# Designing a minibinder for Hippea ThiamineS protein

The target is the ThiamineS protein from Hippea.

Target sequence: MVKISFYTLFRLDLGIKDITLEIDKEISLEKLLLLAERKIGKKFTYKLIENGKLLNTAIVLVNGKNVHHLEGLKTLIKNGDKIDLFPPGGGG

Starting binder: SKDAFLKIAKKVGGNFSDEQLDAAYKIAEKYLGMPLTSELFDKIEEEVAKVFEKLGGNVGDPKDVETQLQLTNVARRYVINSQ

Co-folded model of the target and the binder:
């Protein structure tokens, strides 16, 4: 199982604290986030990704490590991984 | 540094008082260097909520709830960015 936690305005907008996903094999972070949208039934990746790239102001942690220091959207995710999603600032 | 904290607050874009920013900065500073776990993020949220209410925030007001969440986001981002 992969656990994905939503923080700040994501929690308000989606009404979800966290979800879990089962994956058959290692997949990219980008594909994982699209699967998460399917499970939730709501779009959220547009707040994290623009033109195929993770926004510099979005923070995505894989096992406590910022993916900007890994492979970004290409970072491989496996069962047992924990993902934390922090949307860009803004709102108010 | 506090300058780095204030830059994050500007990017988040909330209507924060100087007292709120100072208090949230002091909270975030205590957690620098700690593992980035859900327990850490929850603890930061708890401490920011207490300070926010002490500074006159009203948890029954939806605008104040949003401001508190944004202030928590600033504190969390500061801790994350310092790793």
């Amino acid at each position: 199982m992969v656990k994905i936690s939503f923080y700040t305005l994501f929690r308000l907008d989606l009404g979800i604290k966290d979800i879990t996903l089962e994956i058959d094999k290692e997949i990219s972070l980008e594909k994982l986030l699209l699967l998460a949208e399917r499970k939730i039934g709501k779009k959220f990746t547009y707040k994290l990704i623009e033109n195929g790239k993770l926004l510099n102001t979005a923070i995505v942690l894989v096992n406590g490590k910022n993916v900007h220091h890994l492979e970004g959207l290409k970072t491989l995710i496996k069962n047992g991984d924990k993902i934390d999603l922090f949307p860009p600032g803004g709102g108010g | 540094s506090k300058d780095a904290f204030l830059k994050i607050a500007k990017k988040v874009g909330g209507n924060f008082s100087d007292e709120q920013l100072d208090a949230a900065y002091k909270i975030a500073e205590k957690y620098l260097g700690m593992p980035l776990t859900s327990e850490l993020f929850d603890k930061i949220e708890e401490e920011v909520a207490k300070v926010f209410e002490k500074l006159g925030g009203n948890v029954g007001d939806p605008k104040d709830v949003e401001t508190q969440l944004q202030l928590t986001n600033v504190a969390r981002r500061y801790v994350i960015n310092s790793q």

All structures and binding outcomes here are computed predictions, and none has been measured.

## Round 1

Q: Is L36A+F41M+Q70R+R76D worth synthesizing for tighter binding than the template (the best design so far, initially the starting binder)?

A: Probably not; predicted binding is unchanged, so the template stays. A36 only grazes target L61 and G64, and M41 keeps target Y7 and F86 but loses L61 and D84. New packing, R70 on target L9 and D76 on F86, may compensate.

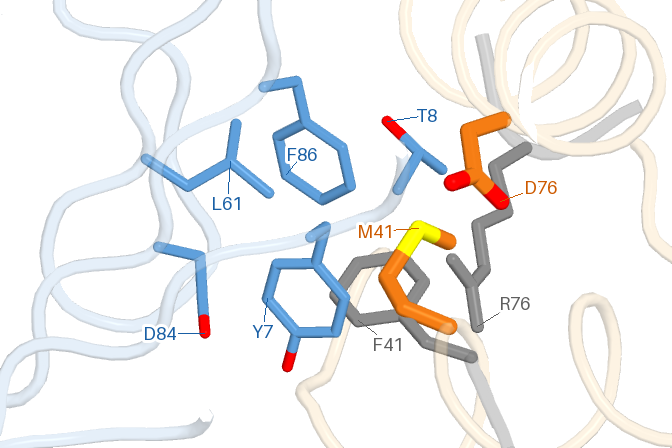
F41M and R76D near target Y7, L61 and F86, with old side chains gray, new ones orange and target residues blue. Only one of the repeated predictions is pictured each time, with dashes for its possible hydrogen bonds; the discussion ignores those that don't recur across predictions.

## Round 2

Q: Does V12Q+E45L+L69F+I80L bring stronger binding than the template?

A: No, predicted binding weakens, and the binder cannot be placed reliably. Leucine cannot form E45's salt bridge with target R11, a possible cause, though the other replacements also alter interface residues.

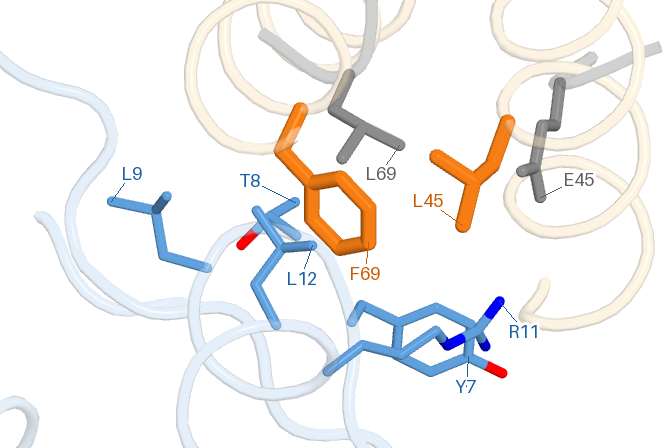
L69F and E45L near target R11 and L12.

## Round 3

Q: Would L69K+N73S be a stronger or weaker candidate?

A: Weaker, the prediction suggests, with an uncertain binding geometry. In the template, L69 rests on target L12 and N73 on T8. A charged lysine may suit that leucine poorly, and serine may be too short.

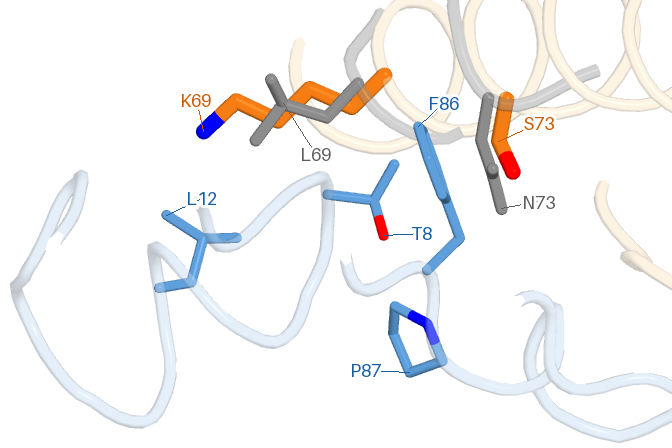
L69K and N73S near target T8 and L12.

## Round 4

Q: In deciding what to keep, should we expect F41L+E66R+L69Y+R77E to bind worse than the template?

A: Yes, it is predicted to be worse, and no dependable complex emerges. Binder R77 donates hydrogen bonds to the target backbone at T57 and P87, which glutamate cannot do. Losing the F41 ring may also matter.

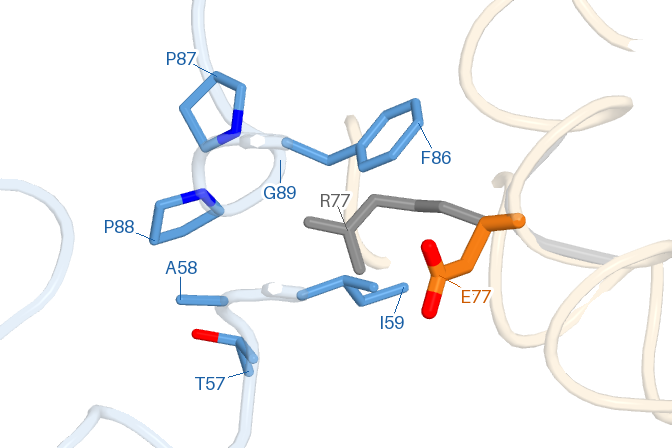
R77E, laid onto the template's pose, near target T57, I59 and P87.

## Round 5

Q: Is E66K+R77G worth making for tighter binding?

A: No, it is expected to bind worse, and its placement is unclear. Binder E66 has no lasting contact, so the likelier cause is glycine, which removes R77's hydrogen bonds and packing on target I59 and may loosen helix 4.

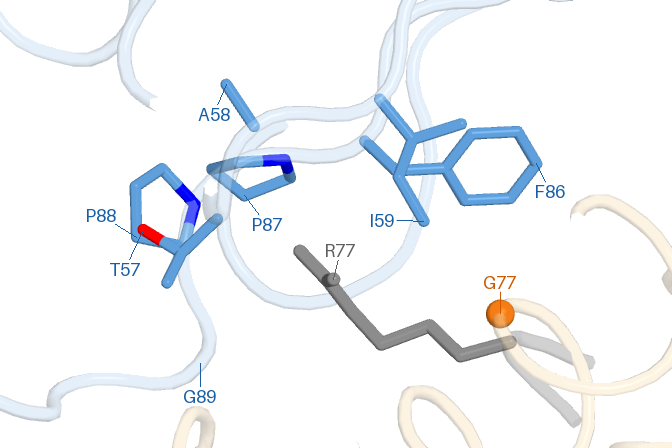
R77G near target T57, I59 and P87.

## Round 6

Q: Does K11Q+R76Q strengthen binding over the template?

A: Yes, predicted binding is far stronger, and this becomes the template. Both original residues only brush the target. Now Q11 makes a backbone-to-backbone hydrogen bond with target G90, and Q76 packs on F86. Binder L69 also gains target T8 and L9, and T72 gains T8. The neutral glutamines may allow a closer fit, though their contributions cannot be separated.

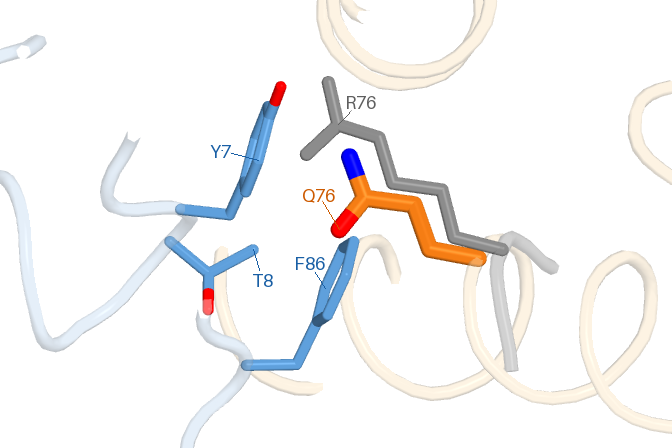
R76Q near target Y7, T8 and F86.

## Round 7

Q: Would N73E+R77K make a stronger or weaker binder?

A: Far weaker, by prediction. E73 hydrogen-bonds to target T8 but gives up N73's bond to the P87 backbone. K77 keeps target I59 and P87 but loses T57, and binder V12 leaves target G89. Placing a carboxylate near a backbone carbonyl may be costly.

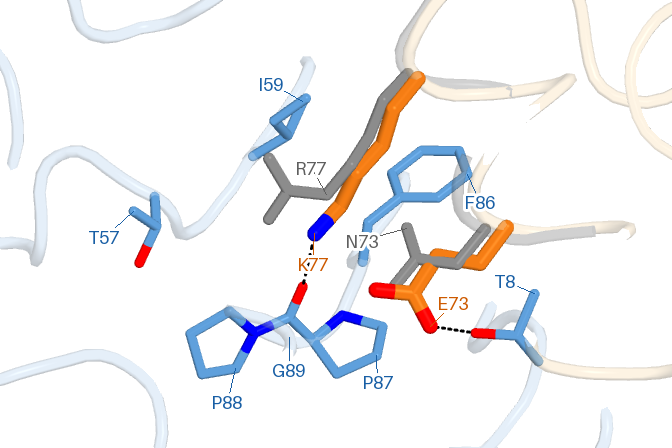
R77K and N73E near target T8, T57 and P87.

## Round 8

Q: Should S38D+N73L bind worse than the template?

A: Yes, modelled binding is worse. D38 forms salt bridges with target K3 and K82 but sits near the like-charged D84. L73 extends its packing from target T8 to F86 and P87, yet both it and binder R77 lose their hydrogen bonds to the P87 backbone. These costs may outweigh the gains.

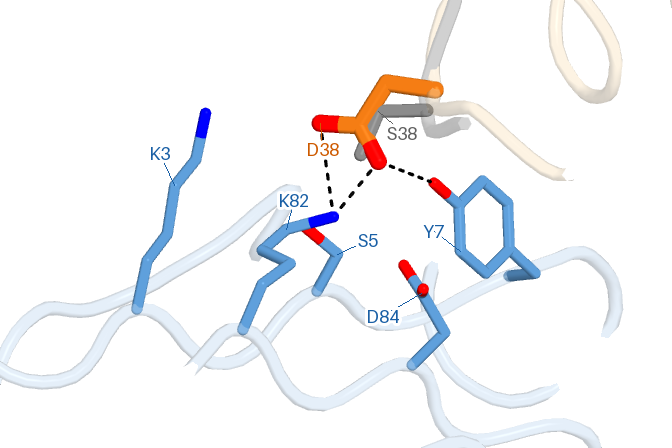
S38D near target K3, K82 and D84.

## Round 9

Q: Is V12I+L36A+F41L+I80M worth synthesizing?

A: No, it is predicted to bind far worse, with no trustworthy arrangement. Template residues L36, F41 and I80 all meet target L61. Shrinking or reshaping them together plausibly spoils the hydrophobic fit, even though every replacement is nonpolar.

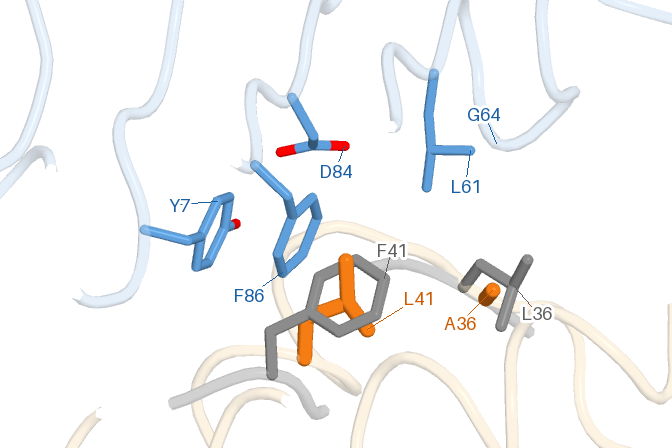
F41L and L36A near target Y7, L61 and F86.

## Round 10

Q: Does Q11S+S38V+T72H+R77F tighten binding?

A: No, predicted binding weakens sharply, and the binder's position is unresolved. Valine cannot make S38's hydrogen bonds to target Y7 and K82, nor phenylalanine R77's to the target backbone. Either loss could contribute, as could a bulkier H72 beside target T8.

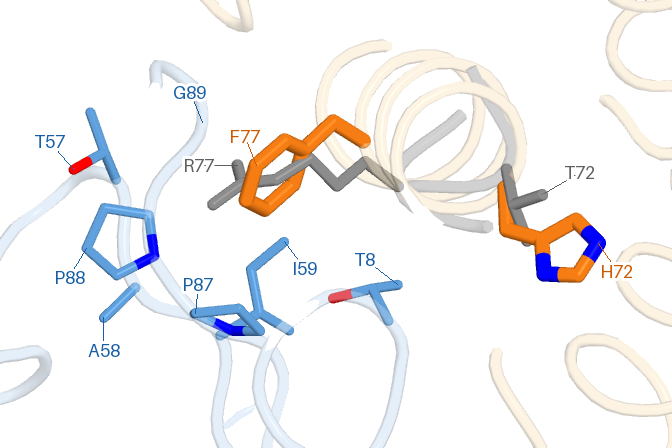
R77F and T72H near target T8, T57 and P87.

## Round 11

Q: Is S38H+R77M a stronger or weaker candidate?

A: Much weaker, according to the prediction. H38 loses serine's hydrogen bonds and only skims the target. M77 still packs on target I59 but cannot bond to the T57 and P87 backbone, and binder N73 loses its P87 bond too. Packing alone seems insufficient here.

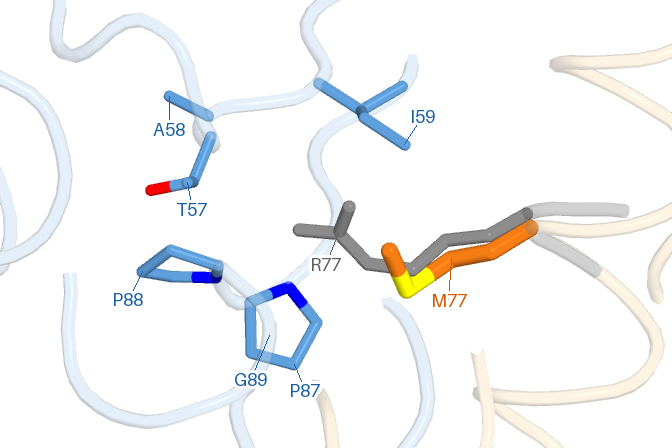
R77M near target T57, I59 and P87.

## Round 12

Q: Should we expect F41I+E45W to bind worse than the template?

A: Yes, far worse in the model. I41 retains target Y7 and F86 but no longer reaches L61 or D84. W45 trades the salt bridge with target R11 for a glancing touch. Binder S38, T72 and N73 also lose contacts, suggesting a wider disturbance.

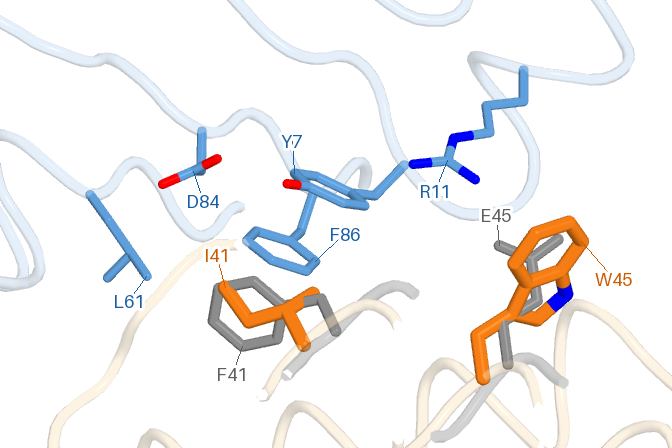
F41I and E45W near target Y7, R11, L61 and F86.

## Round 13

Q: Would making E45Q+I80L pay off in tighter binding?

A: No, it is expected to bind far worse. Q45 reduces the salt bridge with target R11 to a hydrogen bond, while L80 keeps isoleucine's partners, target I59, L61 and F86. The lost charge is the visible suspect, but leucine's different branching could matter too.

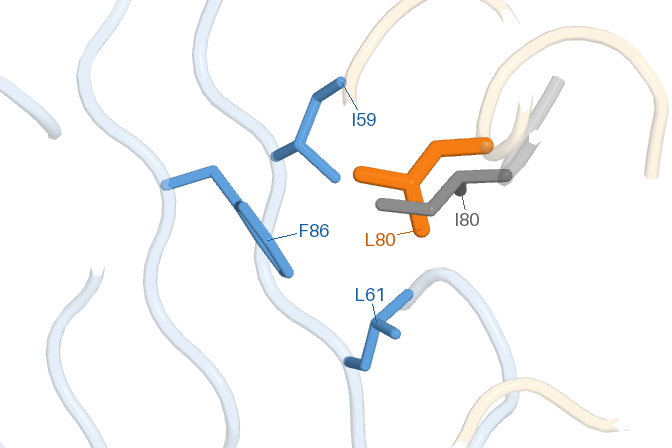
I80L near target I59, L61 and F86.

## Round 14

Q: Does S38I+Q83L give stronger binding?

A: No, computed binding drops steeply. I38 leans on target K82 but cannot make serine's hydrogen bonds to it or Y7. Binder position 83 has no steady contact either way, so a nonpolar residue at this polar site is the likelier problem.

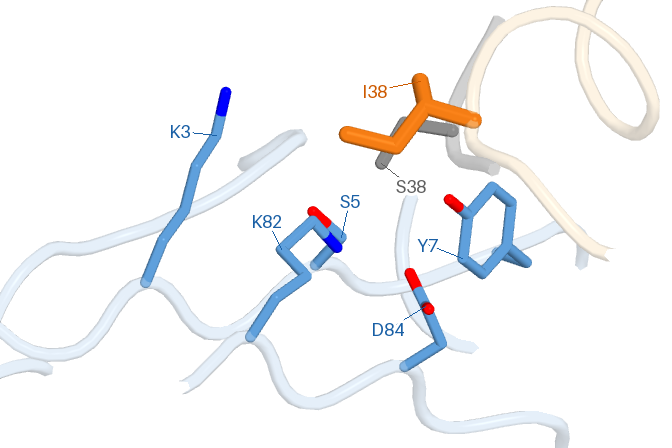
S38I near target Y7, K82 and D84.

## Round 15

Q: Would Q70W+Q76T be stronger or weaker than the template?

A: Far weaker, as predicted here. Q70 hardly reaches target L9, whereas W70 packs on L9, G89 and G91. T76 still meets target F86. The contacts do not explain the decline.

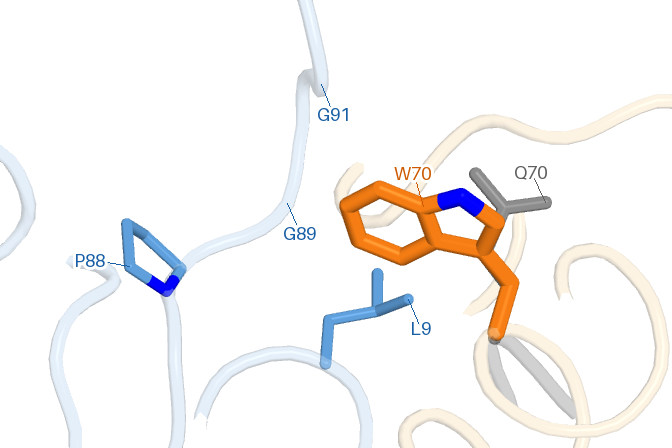
Q70W near target L9, G89 and G91.

## Round 16

Q: As we choose what to keep, should S38D+A49L+N73L+R77K bind worse than the template?

A: No, it is predicted to bind better, and it becomes the template. D38 pairs with target K3, and L73 packs on T8, F86 and P87. K77 retains arginine's hold on target I59 and the T57 and P87 backbone, while binder Q70 gains target L9.

Relative to round 8, only A49L and R77K are added. Lysine may fit better beside L73, restoring the P87 bond, though L49 could act indirectly despite having no steady target contact.

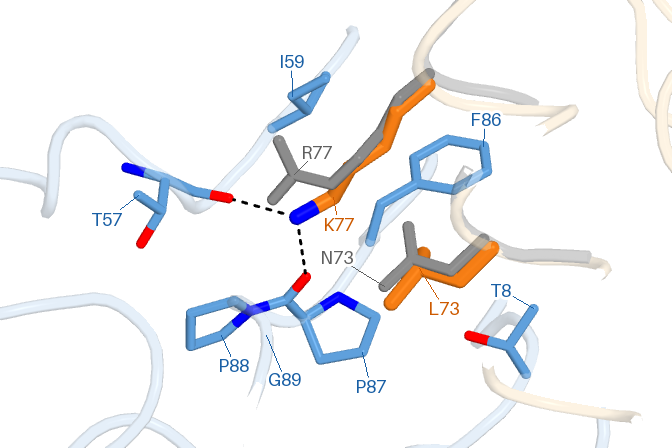
R77K and N73L near target T8, T57, F86 and P87.

## Round 17

Q: Is K63E+L73Q+Q76L+K77L worth synthesizing?

A: No, predicted binding is far worse. Q73 gains hydrogen bonds to target T8 and the P87 backbone but leaves F86. L76 stays on F86, and E63 remains off the interface. L77 keeps target I59 but loses lysine's backbone bonds, plausibly the main cost.

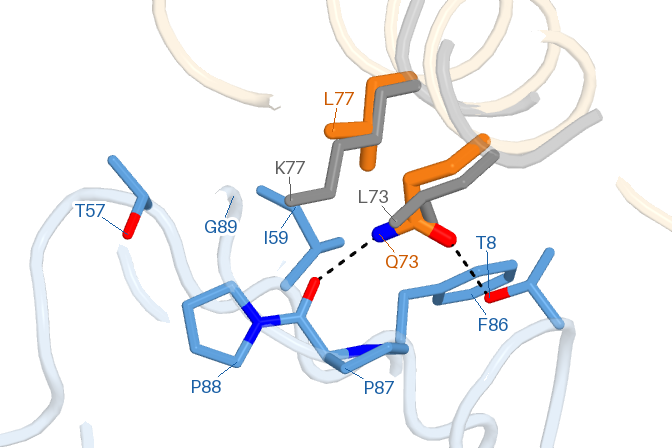
L73Q and K77L near target T8, T57, F86 and P87.

## Round 18

Q: Does L36I+L73F+K77Y+I80Q improve on the template's binding?

A: No, it is modelled as far weaker, without a credible bound position. Tyrosine removes K77's charged amine, and glutamine puts a polar group where I80 meets target I59, L61 and F86. Both could hurt, but neither is isolated.

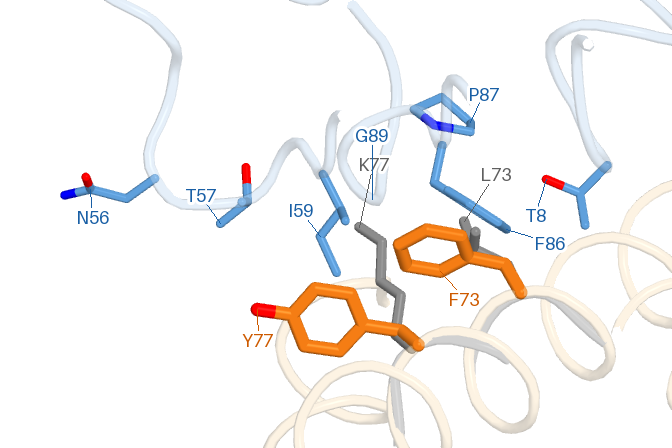
L73F and K77Y, laid onto the template's pose, near target T57, F86 and P87.

## Round 19

Q: Would E66R+N81Q be a stronger or weaker candidate?

A: Far weaker, the calculation suggests, though the complex is poorly defined. Template E66 only brushes target L9, and N81 only I59, so the contacts offer little explanation.

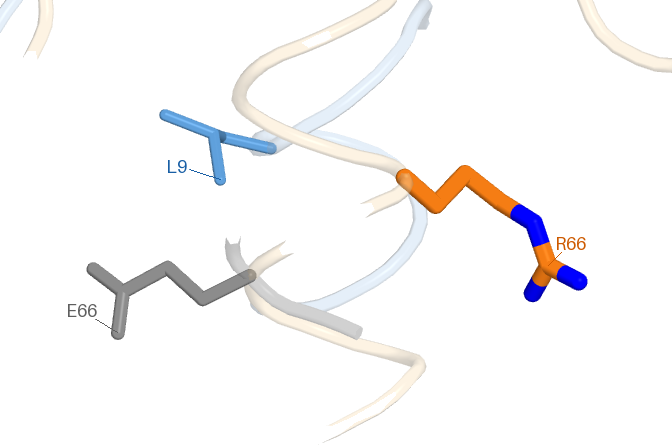
E66R, laid onto the template's pose, near target L9.

## The final design

The best design comes from round 16 and carries K11Q+S38D+A49L+N73L+R76Q+R77K. It is predicted to bind far better than the starting binder, with a confidently modelled interface.

Final binder: SKDAFLKIAKQVGGNFSDEQLDAAYKIAEKYLGMPLTDELFDKIEEEVLKVFEKLGGNVGDPKDVETQLQLTLVAQKYVINSQ

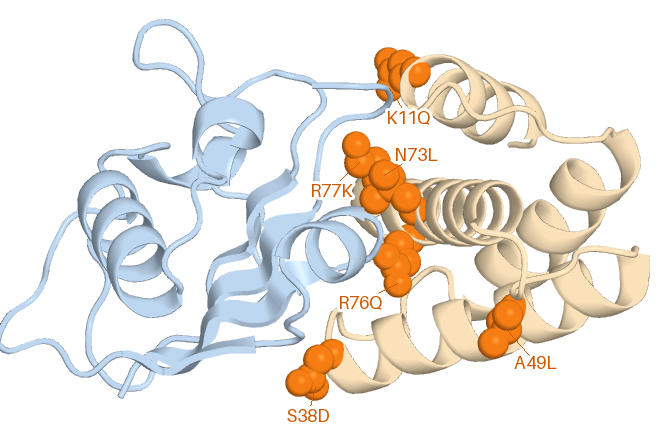
The final complex, with the target pale blue, the binder pale orange and side chains that differ from the start as orange spheres.

## What this target wants

The predictions favor a hydrophobic center: binder L36, F41 and I80 covering target Y7, I59, L61 and F86. Along helix 4, they favor uncharged L69, Q70, T72, L73 and Q76 against target T8, L9, L12, F86 and P87.

Around that center, they favor a long, positive hydrogen-bond donor at binder position 77 for the target's T57 and P87 backbone, with lysine preferred in the design carrying L73 and L49. Binder E45 and D42 supply negative charge for target R11, and V12 bonds through its backbone to target G90. Position 38 suits a small polar residue: serine or, in the final combination, aspartate facing target K3.

The predictions argue against uncharged or acidic residues at binder position 77, nonpolar or bulky ones at 38, removing the charge at 45, and reshaping the hydrophobic center. Every variant with a positive residue at 66 also fares worse. Because replacements always come in groups, these preferences remain inferences.